The binder covered a surface of a Pseudomonadota GDP-mannose pyrophosphatase made up of several strands, their adjoining loops and one helix, where aromatic and aliphatic side chains lay among charged ones. The binder itself was a 65-residue miniprotein with two helices. All structures and shifts in binding described here were computed, and none was measured.

Target sequence: MLSRSVVFENTVFSVFADHIADNSGHQVERYLSVLPKYLVDDSIAGVAVIPVANERIGLIRIFRHPVGRWSWEAIKGHVEPDENIQAAAVRELQEEAGFSVLPDALLDLGFTAPEAGVIKARTRLFAVDVEQSAARTVAGELGHGEMVFYSRGEIEMLIAEGEIEDASTLVLLFKYWFQQHERP

Starting binder: MTEEDLEELGRLDAEFAAARARYSQPGLSEEERERAFMEVLAADKRFNAKYRELLRKQREERRRQ

A model of the two together, with the target as the first chain:
Amino acid sequence: MLSRSVVFENTVFSVFADHIADNSGHQVERYLSVLPKYLVDDSIAGVAVIPVANERIGLIRIFRHPVGRWSWEAIKGHVEPDENIQAAAVRELQEEAGFSVLPDALLDLGFTAPEAGVIKARTRLFAVDVEQSAARTVAGELGHGEMVFYSRGEIEMLIAEGEIEDASTLVLLFKYWFQQHERP
Amino acid sequence: MTEEDLEELGRLDAEFAAARARYSQPGLSEEERERAFMEVLAADKRFNAKYRELLRKQREERRRQ
């Protein structure tokens, strides 16, 4: 990196225009880079979590302004300052759906990078067994819909019909089902 | 976006919420849950289709200005 300028920032992200050169000496004067303000291990900006009850998976309905539509997603959130990854997942489960779980109950499903060419960030992926009756609807509906527990076949149909488009959610579902297939 | 458009979105959202509520009822047979799920899917698609239509109209109006 030859130089960097800040073109926008808020409390969550900094956006840069980077002057960079490739291995052949070709230069890009204003390469767009987005860095989260807070990273764990210099790479992890967030978590995504699916609660699982009786082989059904809880998804929430979320509106995403940049895409301009509602879709079904895992519970997702940014890590906070001085927060480890498991703590972030536990906090998001409580905040978004009212589940109280221990960090040791989380099944770690690895990572995904939602937009590696632009955003320096990975998302850590988890699943956790819960009691469906423990779910609660967040009062006031602050940009979030109710959680609904779907079977795998129903989720596959939602995917086929384009009602789940979130990349982190799709990767998480795939990794969960793949790992469940491998378990004795 | 007209008042009629907003009223239609509201109606579609209410239909979607009602479909989710029926799907989430305890004690449904497997067949009843399958039917209720298909209603959730259909209501979800109708809402998103209308919403996308209105966003397209809004973008076209902004281009004319």
């Amino acid at each position: 990196m030859l130089s960097r300028s800040v073109v926008f920032e808020n409390t969550v992200f900094s956006v840069f225009a980077d002057h960079i050169a490739d291995n052949s000496g070709h230069q890009v004067e204003r390469y767009l880079s987005v860095l989260p303000k807070y990273l764990v291990d210099d790479s992890i900006a967030g978590v995504a979590v699916i609660p699982v009850a009786n082989e059904r998976i809880g998804l929430i309905r979320i509106f995403r302004h940049p895409v301009g539509r509602w879709s079904w997603e895992a519970i997702k959130g940014h890590v906070e300052p001085d927060e480890n990854i498991q703590a972030a997942a536990v906090r998001e489960l409580q905040e978004e759906a009212g589940f109280s779980v221990l960090p040791d109950a989380l099944l770690d499903l690895g990572f995904t990078a939602p937009e590696a060419g632009v955003i320096k960030a990975r998302t850590r992926l988890f699943a956790v067994d819960v009691e469906q009756s423990a779910a609660r609807t967040v009062a006031g509906e602050l940009g979030h819909g109710e959680m609904v527990f779907y079977s795998r076949g129903e989720i596959e149909m939602l995917i086929a019909e384009g009602e789940i488009e979130d990349a982190s959610t799709l990767v998480l579902l795939f990794k969960y089902w793949f790992q469940q297939h491998e378990r004795p | 976006m007209t008042e009629e458009d907003l009223e239609e979105l509201g109606r579609l959202d209410a239909e979607f919420a009602a479909a989710r509520a029926r799907y989430s009822q305890p004690g449904l047979s497997e067949e009843e849950r399958e039917r209720a799920f298909m209603e959730v899917l259909a209501a979800d698609k109708r809402f998103n289709a209308k919403y996308r239509e209105l966003l397209r109209k809004q973008r076209e109006e902004r281009r004319r200005q």

Round 1 introduced D44R+K45R into the binder's second helix, and the variant ranked worse than the starting design. Asp44 had formed a salt bridge with target Arg61 and a hydrogen bond with Trp72, while Lys45 had paired with target Glu161. The variant could not be placed reliably. An arginine facing Arg61 may have been repelled, but neither change was tested alone.

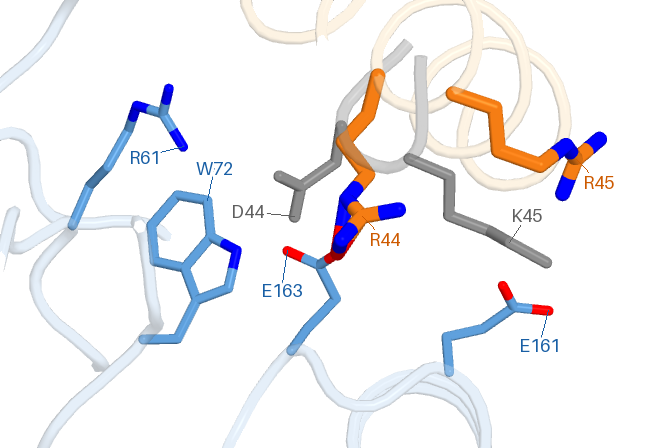
D44R+K45R near target Arg61, Trp72, Glu161 and Glu163, with old side chains in gray, new ones in orange and target residues in blue. Here and below, any dashes link polar atoms that lie close in one sampled model; some don't hold up in repeat predictions, and the text doesn't count them.

In round 2, F37Y was predicted to bind worse. Phe37, in the second helix, had rested against target Tyr150, Glu154, Met157 and Leu158. The tyrosine variant's position was uncertain, but this largely nonpolar patch plausibly had no place for an added hydroxyl.

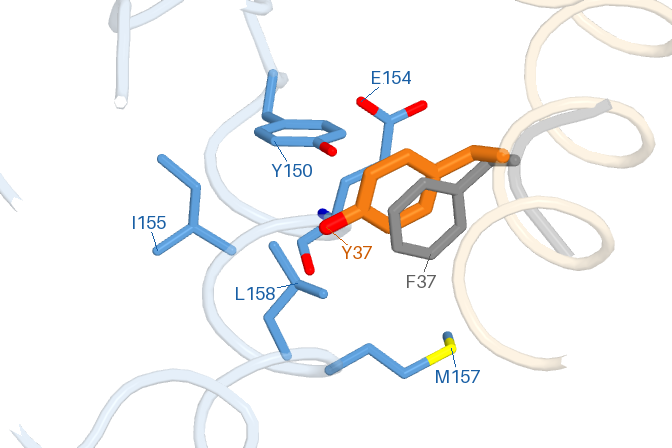
F37Y superimposed on the earlier pose, beside target Tyr150, Glu154, Met157 and Leu158.

Y23A+K45R, in round 3, left the ranking about level, and the starting design was kept. Alanine gave up the first-helix tyrosine's packing and its hydrogen bonds to target Arg56, Glu154 and the Phe149 backbone. Arg45 formed salt bridges with both target Glu161 and Glu163. Either the tyrosine contributed little or the two effects cancelled.

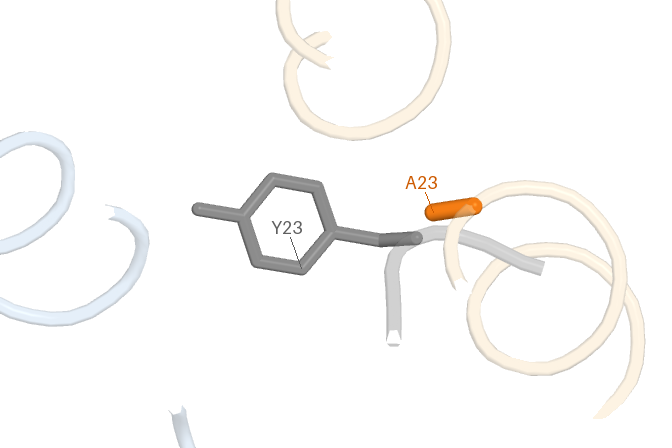
Y23A, with the old binder superimposed on the new pose and no target residue near enough to draw.

Predicted affinity was lower for R20E+F37H in round 4. Binder Arg20 had lain against target Trp72, and Phe37 against the target helix. No dependable model of the complex emerged, so the cost of reversing a charge could not be separated from that of a more polar ring.

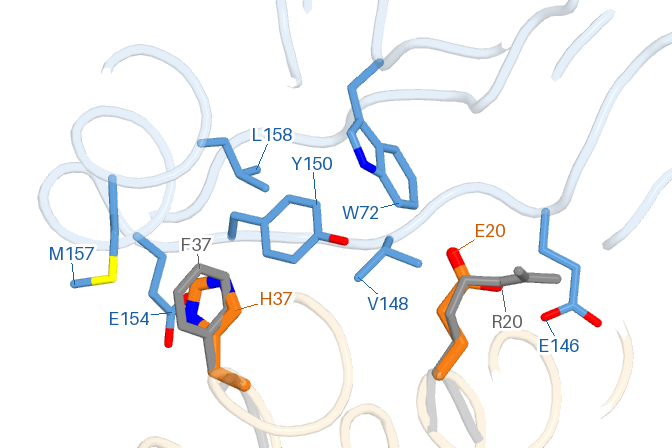
R20E+F37H overlaid on the earlier pose, with target Trp72, Glu146, Tyr150 and Met157.

Round 5 tested R20H+D44N, which was superior by the score and became the best design so far. His20, in the first helix, contacted target Glu146 where the arginine had met Trp72. Asp44 had paired with target Arg61 but also sat close to the like-charged Glu163, whereas Asn44 hydrogen-bonded to both and to the Trp70 backbone. A neutral amide, able to donate and accept hydrogen bonds, probably suited this mixed-charge site, although His20 may have shared the credit.

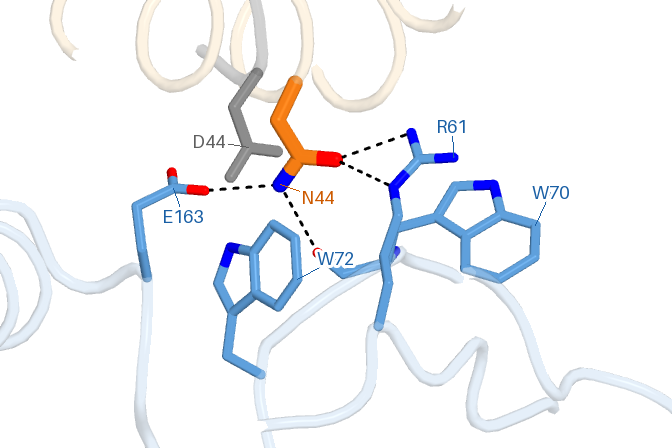
D44N among target Arg61, Trp70, Trp72 and Glu163.

With Y23L, round 6 gave higher predicted affinity, and the change was carried forward. Leucine kept only the contact with target Val148, dropping the tyrosine's contact with Tyr150 and its hydrogen bonds to Glu154 and the Phe149 backbone. Binder Leu41 meanwhile traded target Glu163 for Leu158. The smaller side chain may have let the nonpolar surfaces settle together.

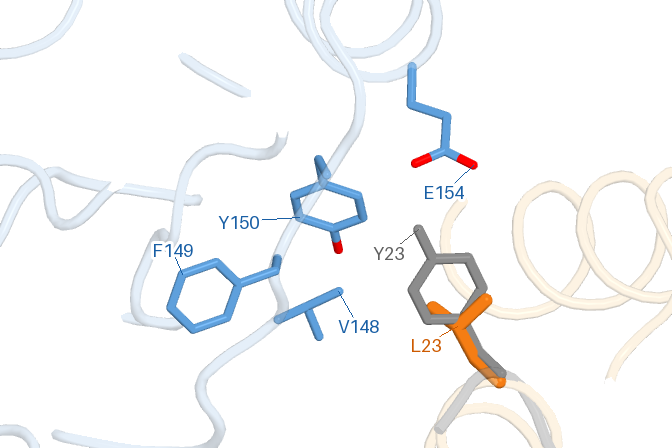
Y23L beside target Val148, Phe149, Tyr150 and Glu154.

In round 7, F16R+Y51H ranked far worse than the best design so far. Phe16, in the first helix, had packed against target Arg61, Trp72 and Glu146. Arginine gained a salt bridge to Glu146 but lost Trp72 and brought positive charge next to Arg61. In the second helix, His51 only grazed target Gly68, where tyrosine had reached both it and Phe63. Either loss of aromatic packing could have mattered.

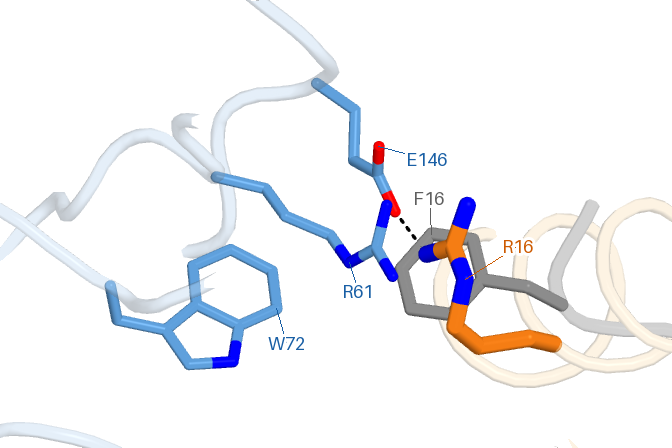
F16R with target Arg61, Trp72 and Glu146.

F16G+N48Q was predicted to bind much worse in round 8. Gln48 reproduced the asparagine's contacts with target Arg69 and Trp70, including the backbone hydrogen bond, whereas Gly16 made no lasting contact. Removal of the ring was the likelier cause, especially as glycine also tends to destabilize helices.

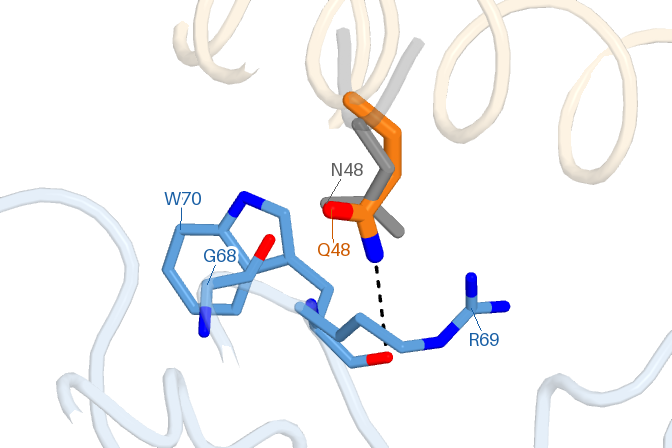
N48Q next to target Gly68, Arg69 and Trp70.

Round 9 made the single change F16T, which was far inferior by the score. Threonine still touched target Arg61 but not Trp72 or Glu146. Binder His20 gained contacts nearby, but Leu23, Met38 and Leu41 lost theirs with target Val148, Met157 and Leu158, respectively. As in the two preceding rounds, packing was lost well away from position 16, suggesting that its ring helped seat the whole binder.

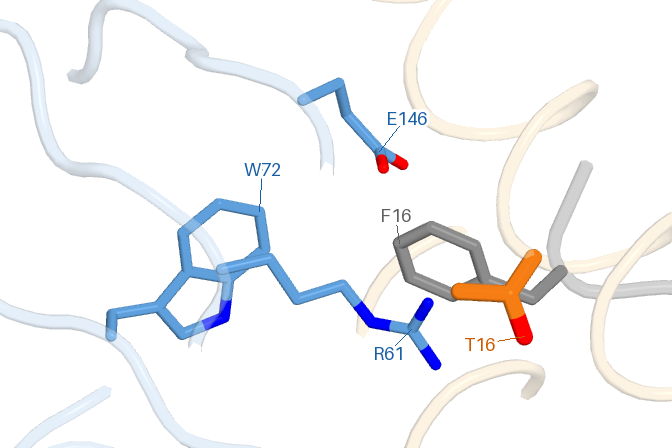
F16T facing target Arg61, Trp72 and Glu146.

For N44H+N48W, in round 10, predicted affinity was much lower. Both asparagines had hydrogen-bonded to the backbone of target Trp70, and Asn44 also to Arg61 and Glu163. Bulkier rings may have crowded this polar site, but the modelled arrangement was too uncertain to tell.

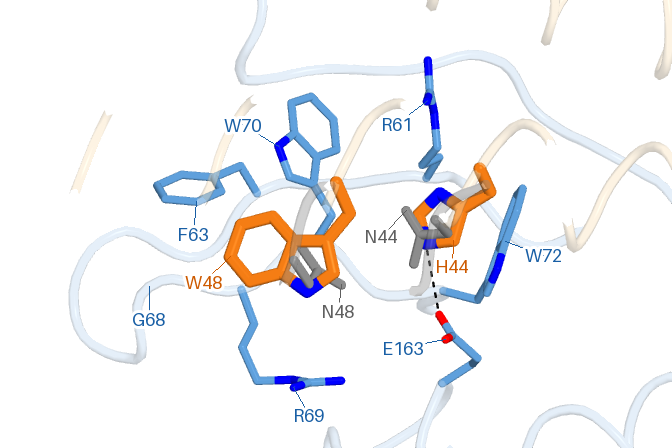
N44H+N48W near target Arg61, Arg69, Trp70 and Glu163.

Round 11 combined H20M+Y51W and ranked far worse. Met20 kept target Glu146 and added Val148, while Trp51 met target Phe63 and Gly68 as the tyrosine had. Only the contact between binder Leu41 and target Leu158 disappeared, so the contacts did little to explain so large a drop.

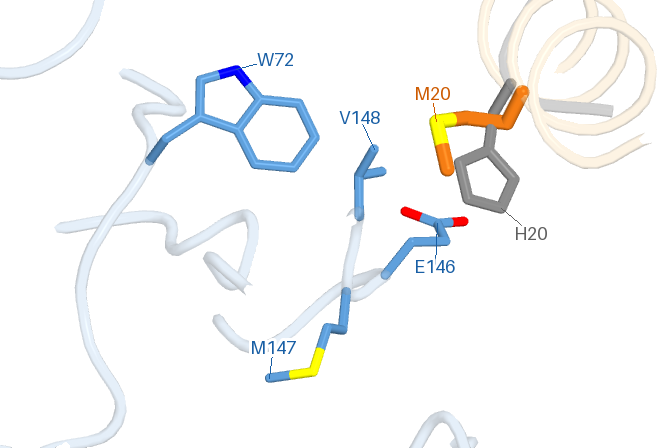
H20M beside target Trp72, Glu146, Met147 and Val148.

R33I+F37Y, in round 12, was far inferior by the score. Although near the like-charged target Arg56, Arg33 of the second helix had formed a salt bridge with Glu154 and a hydrogen bond to the Phe149 backbone. Isoleucine could offer neither, and Tyr37 had already been unfavorable alone. No trustworthy binding arrangement was found.

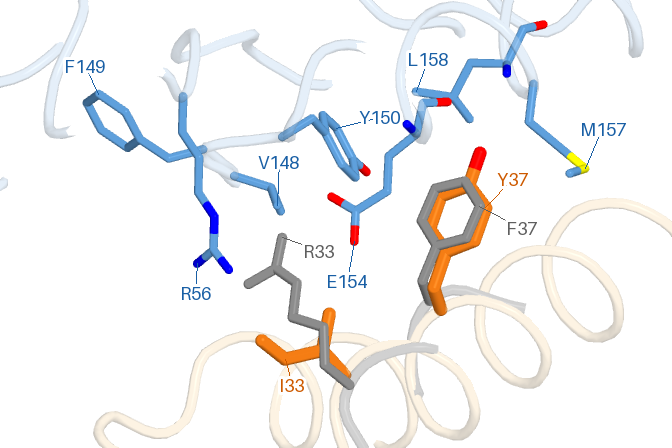
R33I+F37Y laid onto the earlier pose, with target Arg56, Phe149, Glu154 and Met157.

In round 13, M1V made essentially no difference to predicted binding and was not retained. Neither side chain, at the binder's N-terminus, made a persistent contact with the target.

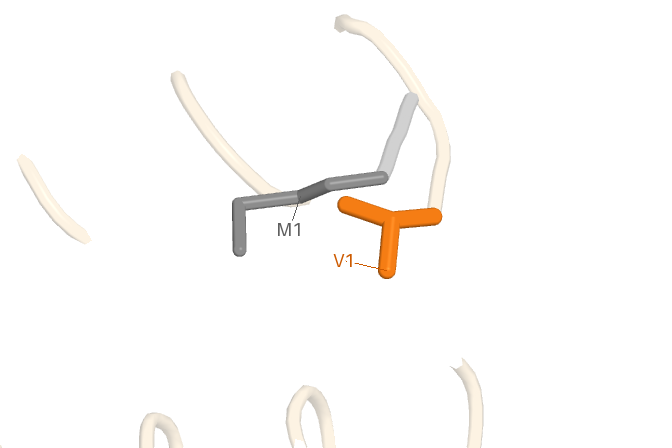
M1V, with no target residue close enough to appear.

Round 14 brought H20I+F37H, and predicted affinity was far lower. Ile20 merely brushed target Trp72, Glu146 and Val148, where histidine had packed against Glu146. His37 kept target Tyr150, Glu154 and Leu158 but lost Met157, and binder Leu23 and Leu41 also shed nonpolar contacts. Looser packing was a plausible cause, though it could not be assigned to one change.

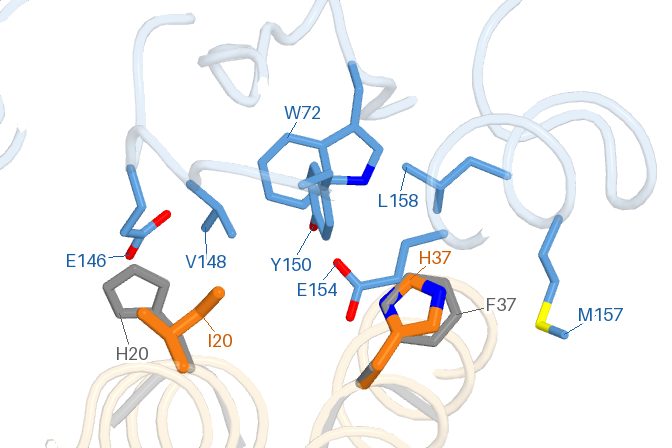
H20I+F37H with target Trp72, Glu146, Val148, Tyr150, Met157 and Leu158.

K45H was predicted to bind worse in round 15. Lys45 had formed salt bridges with target Glu161 and Glu163 and a hydrogen bond to the Glu161 backbone. Histidine, shorter and mostly uncharged, only skimmed Glu163. This acidic pair appeared to need a long, positive side chain, consistent with arginine having reached both in round 3.

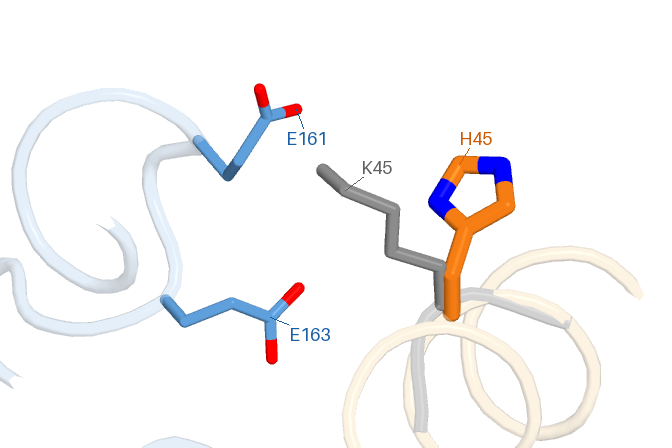
K45H opposite target Glu161 and Glu163.

In round 16, D13Y+K45H ranked far worse. Asp13, in the first helix, had made only marginal contact with target Arg61, and Lys45 had held the acidic pair. The drop exceeded that for K45H alone, implying a further cost from the tyrosine, but the variant's placement was too doubtful to show why.

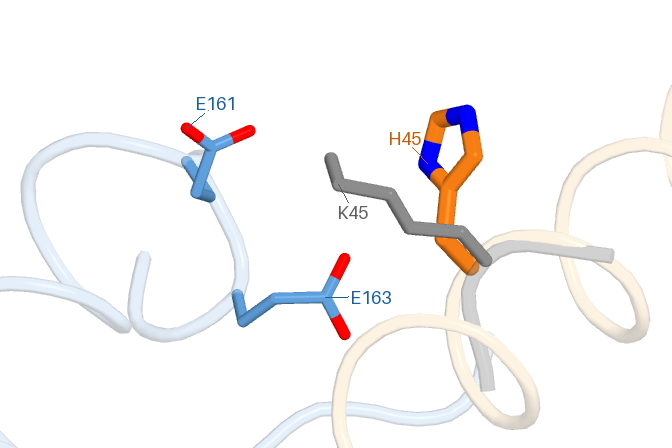
K45H superimposed on the earlier pose, near target Glu161 and Glu163.

Round 17 paired F37L+N48I and was much inferior by the score. Leucine offered less surface than Phe37 to target Tyr150, Met157 and Leu158, and isoleucine lacked an amide to bond with the Trp70 backbone. Either might have been responsible, as the complex could not be modelled with assurance.

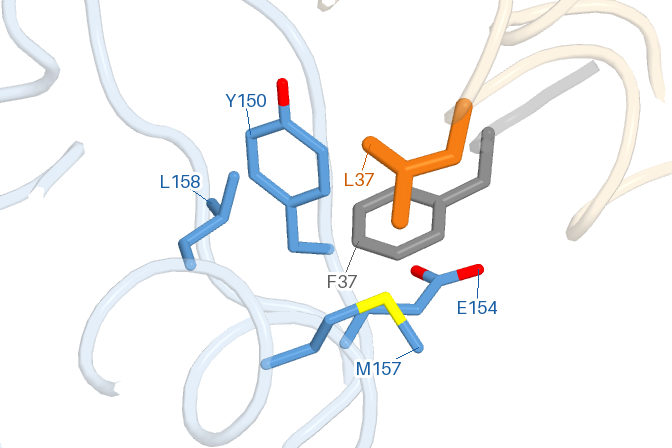
F37L by target Tyr150, Glu154, Met157 and Leu158.

D13E+F47V, in round 18, was predicted to bind better and was adopted. Glu13 lightly touched target Trp70, where the aspartate had lightly touched Arg61. In the second helix, Phe47 had packed on target Trp70, whereas Val47 only brushed it and Arg61. Binder Tyr51 exchanged target Gly68 for Trp70, and binder Arg52 no longer lay near the like-charged target Arg69. These indirect shifts may explain the gain, but neither change was isolated.

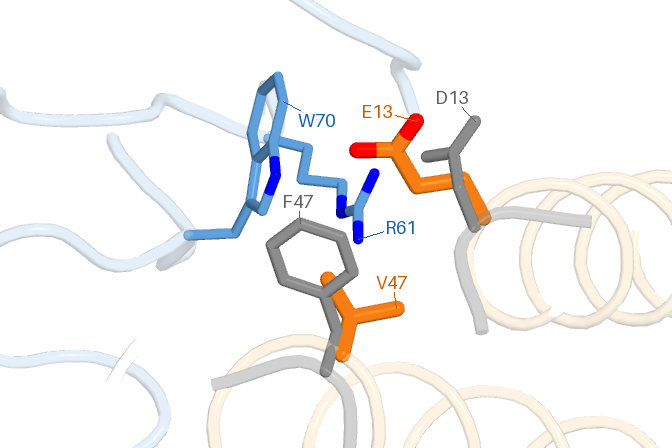
D13E+F47V near target Arg61 and Trp70.

The best design overall carried D13E+R20H+Y23L+D44N+F47V. It ranked far better than the starting design, and its interface was predicted with confidence.

Final binder: MTEEDLEELGRLEAEFAAAHARLSQPGLSEEERERAFMEVLAANKRVNAKYRELLRKQREERRRQ

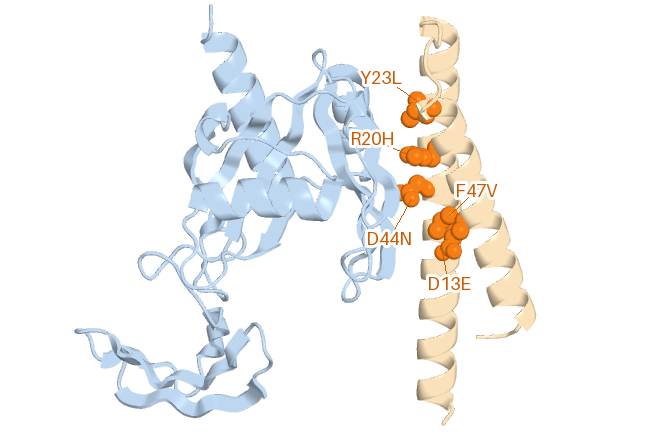
The final complex, with the target in pale blue, the binder in pale orange and side chains differing from the start as orange spheres.

The predictions favored a binder anchored by two phenylalanines, Phe16 against target Arg61, Trp72 and Glu146, and Phe37 against target Tyr150, Glu154, Met157 and Leu158. Binder Leu23, Met38 and Leu41 extended the nonpolar contact over target Val148 and the helix, with leucine preferred to tyrosine at 23, while Tyr51 covered target Phe63 and Trp70. The favored polar residues were a long positive side chain at 45 for target Glu161 and Glu163, and small neutral amides at 44 and 48 along the Trp70 backbone, with Asn44 linking Arg61 and Glu163. His20 by target Glu146, Arg33 by target Glu154, and the Glu13 and Val47 pair also belonged to the best design, although their separate contributions were unresolved. The predictions argued against replacing either phenylalanine, even with tyrosine at 37, and against histidine at 45. On the weaker evidence of paired changes, they also disfavored arginine facing target Arg61, bulky rings at 44 and 48, and tyrosine at 13.